# A helical minibinder against a nucleotidyltransferase family protein

The starting design is a 73-residue minibinder with an acidic N-terminal tail and two helices, which lie against a largely helical surface of the target, a nucleotidyltransferase family protein from the Terrabacteria group. All structures and binding outcomes here are predicted by computation, and none is measured.

Target sequence: MSGLPDLRSILDPIPWAVVGAMAARYYMPERATLDLDIAIHAGDGPEVRRRLREAGFQYEGELVIPGSSWISPEGVPLDVLELHDPWAEEALEAAQGNRDEAGFPILPMSYLILMKFEAGRLQSLADIARMLGQATPEQFQVVRDLFQRYRPADLGDLESLWLLGRMERMGPGEGTP

Starting design: DEDEDDDDDDDDEDDDEIIRDGLSFIKLLLDAIVFLIRDGTDSEENIKRIRNLTKLLSRVIRMLLEYLRKDDQ

The predicted pose of the binder on its target:
Amino acid sequence: MSGLPDLRSILDPIPWAVVGAMAARYYMPERATLDLDIAIHAGDGPEVRRRLREAGFQYEGELVIPGSSWISPEGVPLDVLELHDPWAEEALEAAQGNRDEAGFPILPMSYLILMKFEAGRLQSLADIARMLGQATPEQFQVVRDLFQRYRPADLGDLESLWLLGRMERMGPGEGTP
Amino acid sequence: DEDEDDDDDDDDEDDDEIIRDGLSFIKLLLDAIVFLIRDGTDSEENIKRIRNLTKLLSRVIRMLLEYLRKDDQ
Repeated sequence: MSGLPDLRSILDPIPWAVVGAMAARYYMPERATLDLDIAIHAGDGPEVRRRLREAGFQYEGELVIPGSSWISPEGVPLDVLELHDPWAEEALEAAQGNRDEAGFPILPMSYLILMKFEAGRLQSLADIARMLGQATPEQFQVVRDLFQRYRPADLGDLESLWLLGRMERMGPGEGTP
Repeated sequence: DEDEDDDDDDDDEDDDEIIRDGLSFIKLLLDAIVFLIRDGTDSEENIKRIRNLTKLLSRVIRMLLEYLRKDDQ
């Protein structure tokens, strides 16, 4: 597996998690992607940047949102998002217990949905609906509890995305209680 | 906030895909609303679902219109 950088050895024990399209693919059927996006707590930004430089990553610039863009020694693009959200520390801690088969920590679905909702793009809303369409009622309740805490005004939109995701996967009538 | 221009390979072809995907999502919202009006119960919960879907539809249409306005500039 020479295509993906060994981020575990570079970043551990700094809390980090895969986000973006690769994390979304973990929770829903999707096309393969080569782009790698990770998130860290904003307070770890300087240390992560130092470690990436020492590991031979080439700095490409700042993201439009807080974070930086890099190219690995193998030529793989990497975006590092620096999270300032009040939920960032808890999400990254939870991600440490939520790993893919390569051992990469994946942001839990609930926080990934919250993050995508806050990004506010059309594609993000579609991704949320698709992820929720694969979710169990128990998994949806976790997402709902998170929105109740951090975005209570948006619970109506979340409920609608849940309904849409169920209807898209199962067709009208099957997803409705 | 409008960071679609940060990526290098996203001009005209990506615009068409974004518009098509947005219209497809609008259609999904409309189909859901029509279904609840036709085949859903007349419960307070169903009325709330229709109201919430309509608000989300309005939001999605606004997002698409904002995208198109920026694309023209």

On binder helix 1, Phe25 sits among target Leu125, Ala126, Leu161 and Leu164, while Ala32 and Phe35 rest on target Met167. Binder helix 2 runs from target Gly156 and Ser160 to the loop around target Leu122. Each design makes one replacement in the template, the best design so far, and is compared with it.

## The surfaces around target Leu163 and Leu125

The first design, p.Arg49His, is disfavored by the calculation. Binder Arg49, on helix 2, only grazes target Leu163 and Pro177. Histidine settles against Leu163, but binder Asn52 loses touch with target Gly156, which may offset the gain. The starting design remains the template.

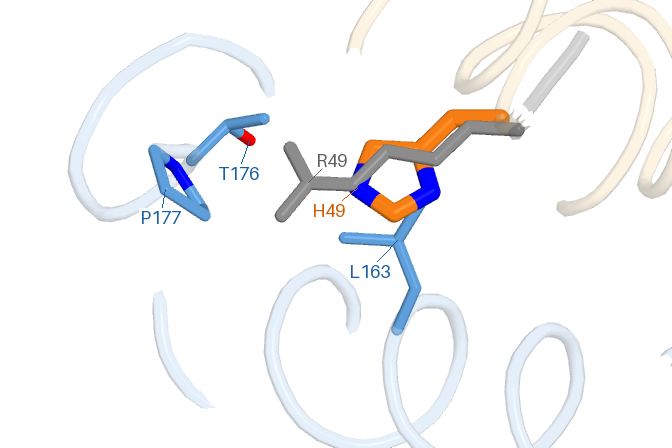
The p.Arg49His replacement near target Leu163, Thr176 and Pro177, with the old side chain gray, the new one orange and target residues blue. In every panel, a dashed line is a polar contact in that particular model; the text follows the consensus of the predictions, so the two can differ.

On helix 1, p.Phe25Trp is strongly disfavored. Tryptophan keeps the phenylalanine's four partners and adds target Ala129, but the binder shifts, pulling its Phe35 off target Met167 and its Leu64 off target Leu122. The larger ring seems to fit only at the expense of both ends of the interface.

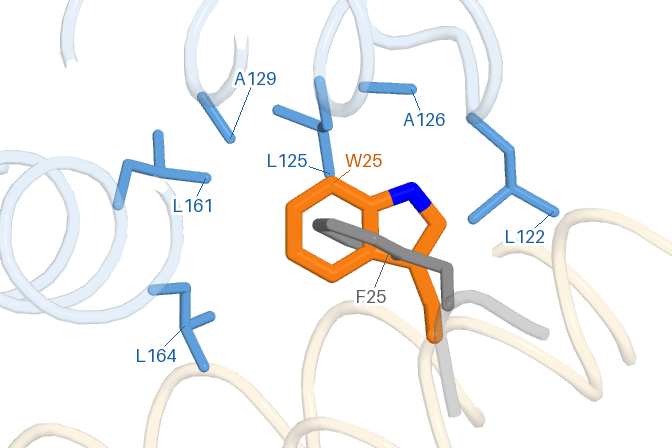
The p.Phe25Trp replacement among target Leu125, Ala126, Ala129, Leu161 and Leu164.

The calculation disfavors p.Arg49Leu. Like arginine, leucine only brushes target Leu163. Meanwhile binder Asn52 leaves target Gly156, binder Leu56 leaves target Asp157, and the backbone hydrogen bond from binder Leu53 to target Ser160 disappears. Helix 2 apparently loosens with nothing gained in return.

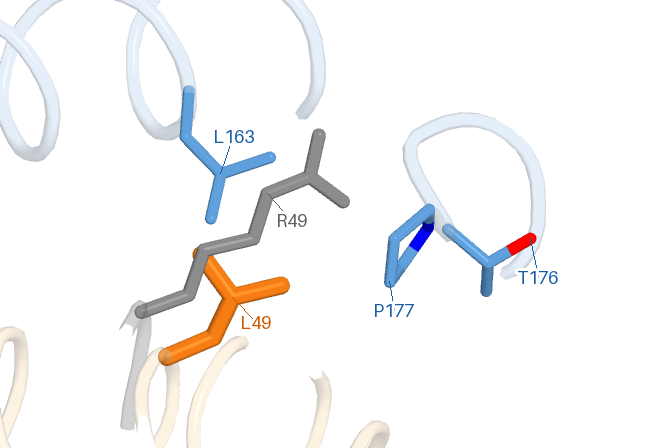
The p.Arg49Leu replacement near target Leu163, Thr176 and Pro177.

With p.Phe25Arg, the design is heavily disfavored. The phenyl ring lies among target leucines and an alanine, whereas the arginine version has no reliable placement on the target. Burying a charge among those nonpolar side chains is probably too costly.

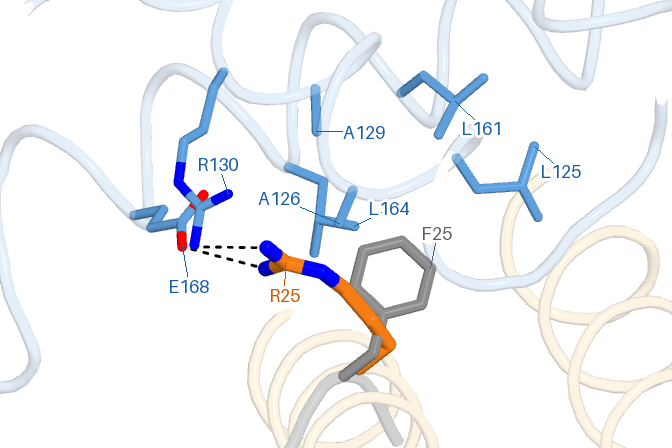
The p.Phe25Arg replacement with target Leu125, Ala126, Leu161 and Leu164.

## The patches at target Leu161 and Met167

In the middle of helix 2, p.Leu56Met is favored by the calculation. Methionine retains the leucine's contacts with target Asp157 and Leu161 and also reaches Ser160, perhaps because an unbranched, flexible chain follows this surface more easily. Binder Phe35 gains target Thr176, although the Leu53 hydrogen bond and the contact of binder Arg59 with target Phe117 are lost. This design becomes the template.

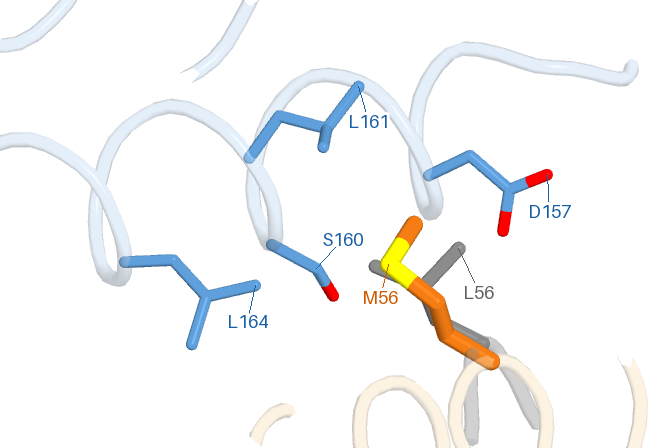
The p.Leu56Met replacement beside target Asp157, Ser160, Leu161 and Leu164.

The calculation is indifferent to p.Phe35Leu. In the template, the helix 1 ring covers target Met167, Pro172, Gly173 and Thr176, while leucine keeps only Met167. A salt bridge also appears between binder Glu17 and target Arg31. With no net gain, Phe35 stays.

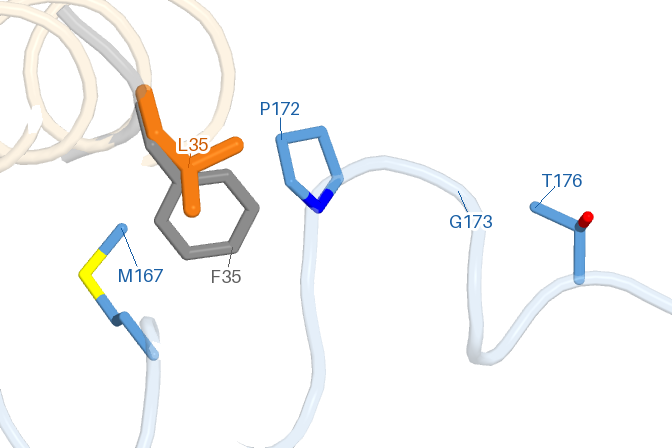
The p.Phe35Leu replacement near target Met167, Pro172, Gly173 and Thr176.

One turn earlier, p.Ala32Pro is sharply disfavored. Alanine fits its methyl group against target Met167, but with proline the complex cannot be modelled with confidence. Proline lacks the amide hydrogen that a helix needs, so it likely distorts helix 1.

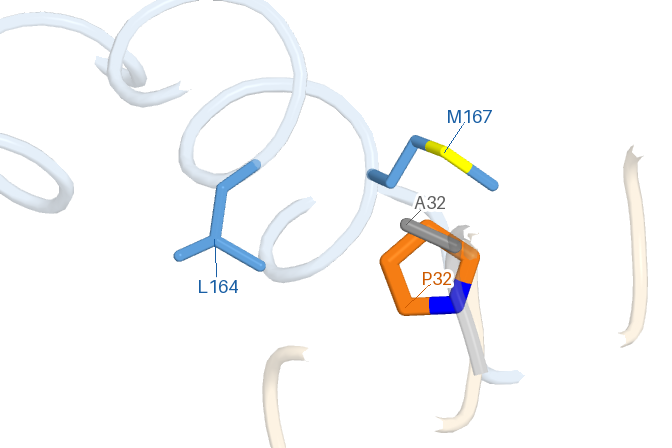
The p.Ala32Pro replacement beside target Leu164 and Met167.

For p.Phe35Val, the outcome is essentially unchanged, and the template stands. Valine holds target Met167 and gives up Pro172, Gly173 and Thr176, suggesting that the ring's reach to those three adds little.

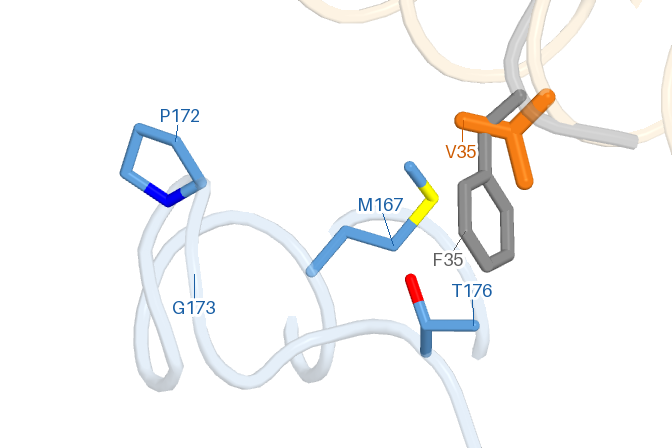
The p.Phe35Val replacement near target Met167, Pro172, Gly173 and Thr176.

## From the target's Leu122 loop to its Ser160 helix

Toward the end of helix 2, p.Met63Ile is strongly disfavored by the calculation. Methionine stretches across target Gly120, Arg121, Leu122 and Leu125, whereas isoleucine touches Leu122 alone. Both are hydrophobic, so the likely cause is shape: the shorter, β-branched chain cannot span the loop.

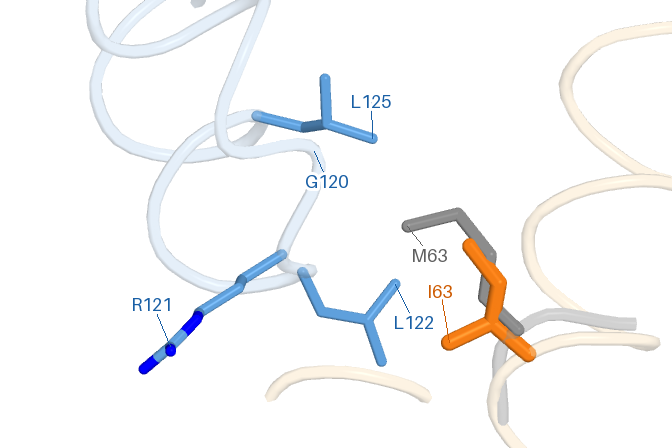
The p.Met63Ile replacement against target Gly120, Arg121, Leu122 and Leu125.

The calculation also weighs heavily against p.Met56Arg. Methionine lies on target Asp157, Ser160 and Leu161, and arginine yields no dependable binding arrangement. Pairing with Asp157 might look possible, but the site accepts leucine and methionine and appears too enclosed and nonpolar for a charge.

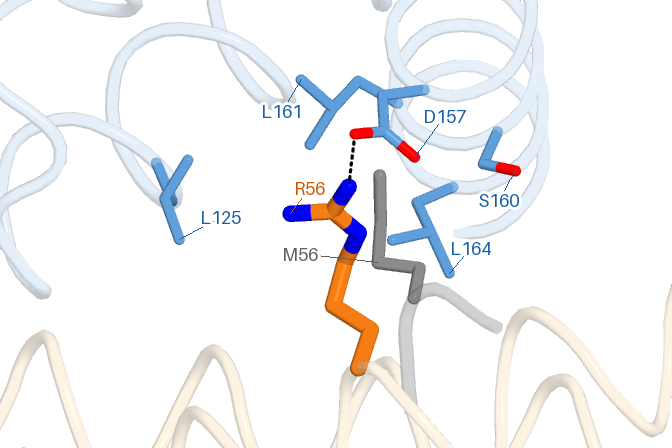
The p.Met56Arg replacement with target Asp157, Ser160, Leu161 and Leu164.

The p.Phe35His design is neither favored nor disfavored, and is not kept. Histidine retains only target Met167 from the ring's four partners, just as leucine and valine do. This position evidently tolerates some polarity as well as a smaller side chain.

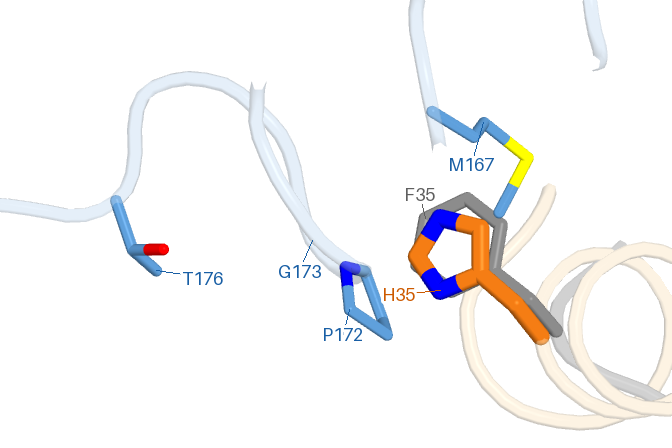
The p.Phe35His replacement near target Met167, Pro172, Gly173 and Thr176.

Made on the Met56 template, p.Arg49His is favored by the calculation. Where arginine skims target Pro177, histidine lies against Glu159, Ser160 and Leu163 and forms a hydrogen bond with Ser160. The binder shifts, so that its Asn52 bonds to target Ser160 and the Gly156 backbone, and its Leu36 meets target Leu163. In exchange, binder Met56 leaves target Ser160, binder Met63 leaves target Leu125, and the salt bridge between binder Arg59 and target Asp157 opens.

The same replacement is disfavored alongside Leu56, so its value depends on position 56. Methionine may allow the shift that lets these hydrogen bonds form. The design with both Met56 and His49 is now the template.

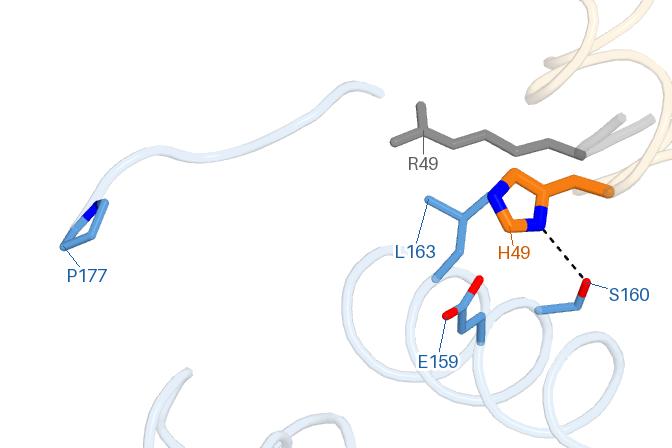
The p.Arg49His replacement with target Glu159, Ser160, Leu163 and Pro177.

## The acidic tail and the two binder helices

Early in helix 1, p.Gly22Ala makes no real difference to the calculation. Glycine has no lasting contact, and alanine adds one with target Leu122. That extra methyl group seems too small a gain to matter, and Gly22 stays.

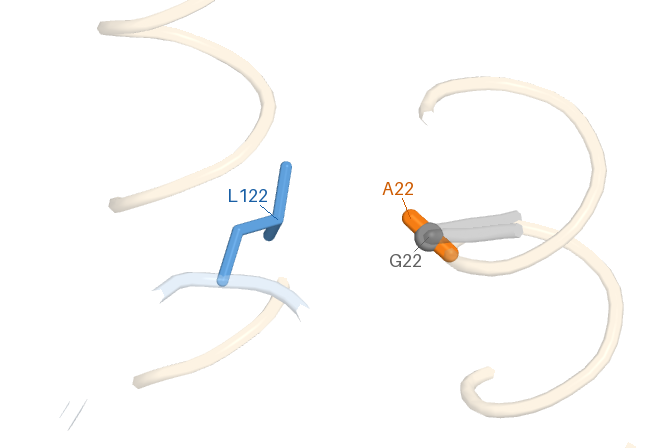
The p.Gly22Ala replacement beside target Leu122.

In the acidic tail, p.Asp6Leu comes out level with the template and is not carried forward. The aspartate has no consistent partner, and leucine merely grazes target Leu81, although the binder's position shifts. One hydrophobic residue probably cannot anchor such a highly charged loop.

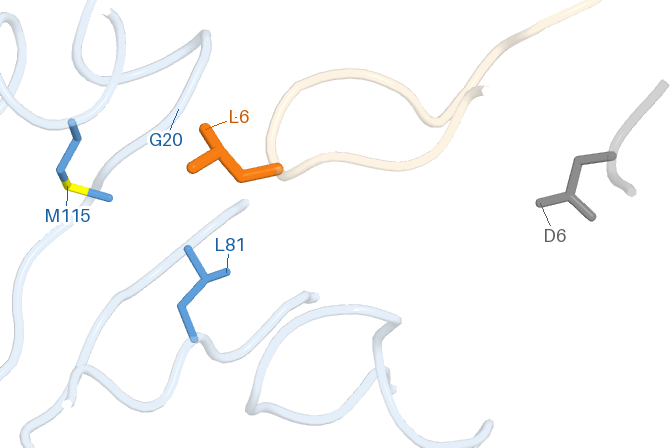
The p.Asp6Leu replacement near target Gly20, Leu81 and Met115, with the old binder laid onto the new pose.

On helix 2, p.Asn52Tyr is markedly disfavored. The asparagine amide forms hydrogen bonds with target Ser160 and the Gly156 backbone, while tyrosine simply leans on Gly156. The binder moves, and its Phe35 loses target Pro172. A bulky ring with a distant hydroxyl presumably cannot reproduce those close polar contacts.

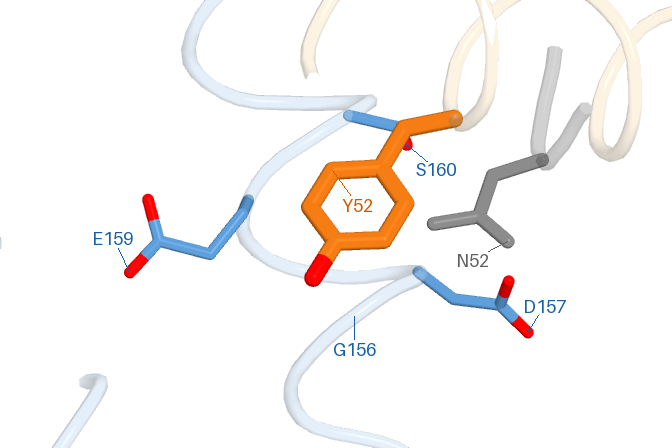
The p.Asn52Tyr replacement beside target Gly156, Asp157, Glu159 and Ser160.

On this template too, the calculation strongly disfavors p.Phe25Arg. Phenylalanine now contacts target Leu125, Ala126 and Leu164, and arginine again leaves the binder without a credible placement. The replacements on helix 2 do not appear to relax the need for a nonpolar residue here.

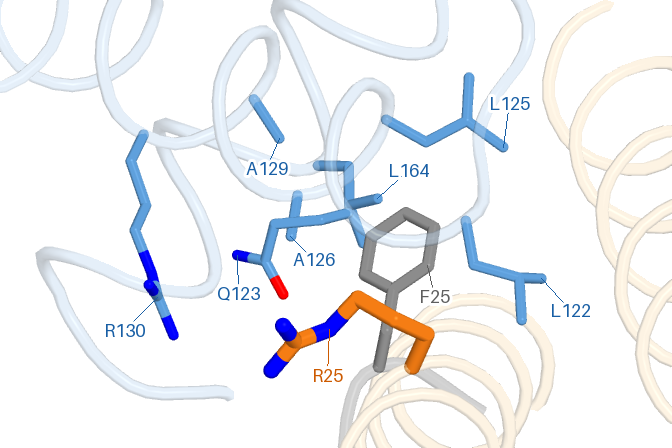
The p.Phe25Arg replacement with target Leu125, Ala126, Ala129 and Leu164.

The p.Arg62Thr design scores much like the template, which is retained. Neither side chain makes a persistent contact from this helix 2 position, which probably explains why losing the charge has so little effect.

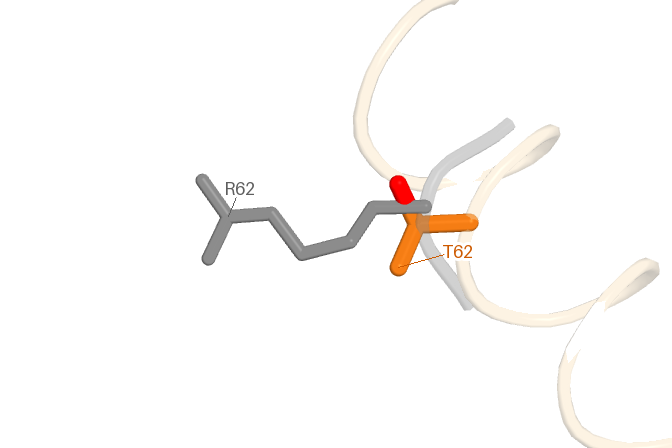
The p.Arg62Thr replacement, with no target residue close enough to be drawn.

The calculation has no preference for or against p.Arg59Ser, so Arg59 stays. With its salt bridge already gone, this helix 2 arginine only brushes target Gly120, and serine has no regular partner. There seems to be little left to lose.

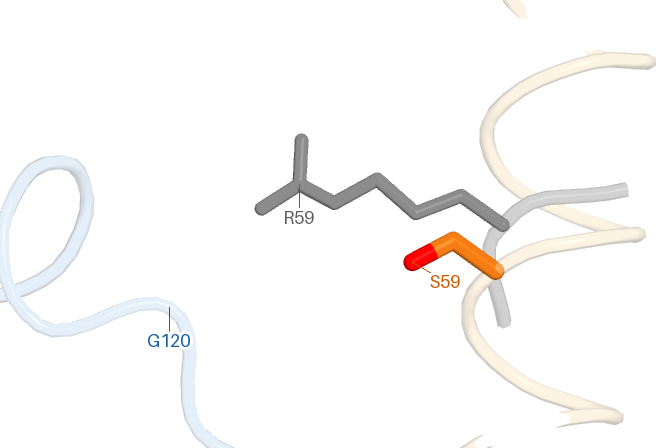
The p.Arg59Ser replacement near target Gly120.

## What the target wants

The best design is p.Arg49His/p.Leu56Met. It is strongly favored over the starting design, and its interface is predicted with confidence.

Final design: DEDEDDDDDDDDEDDDEIIRDGLSFIKLLLDAIVFLIRDGTDSEENIKHIRNLTKMLSRVIRMLLEYLRKDDQ

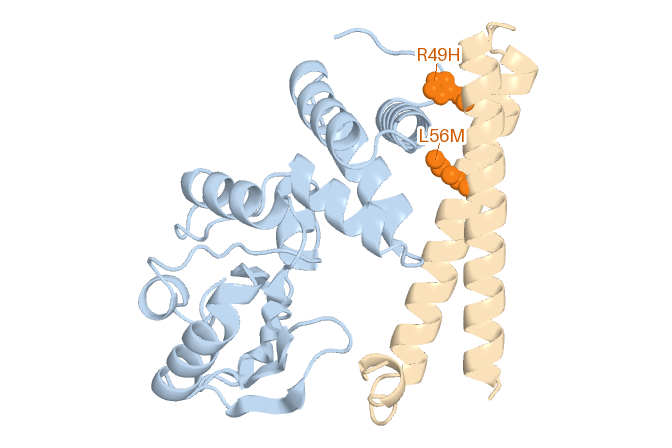
The whole final complex, with the target pale blue, the binder pale orange and the side chains that differ from the start as orange spheres.

The predictions favor a hydrophobic core with closely fitted shapes. Binder position 25 is best served by phenylalanine against target Leu125, Ala126 and Leu164. Methionine is preferred at 56, over target Asp157 and Leu161, and at 63, along target Arg121 and Leu122. Binder leucines 28, 29, 36, 53 and 64 complete the modelled packing, though none is varied here.

Beside that core, the predictions favor compact hydrogen-bonding side chains: Asn52 facing target Gly156 and Ser160, and His49 facing Ser160, provided Met56 is present. Position 35 accepts several side chains that keep contact with target Met167, and the replacements tried at 6, 22, 59 and 62 matter little.

The calculation argues against arginine at 25 or 56, larger rings at 25 or 52, isoleucine at 63, leucine at 49 on the starting design, and proline in place of the helical Ala32.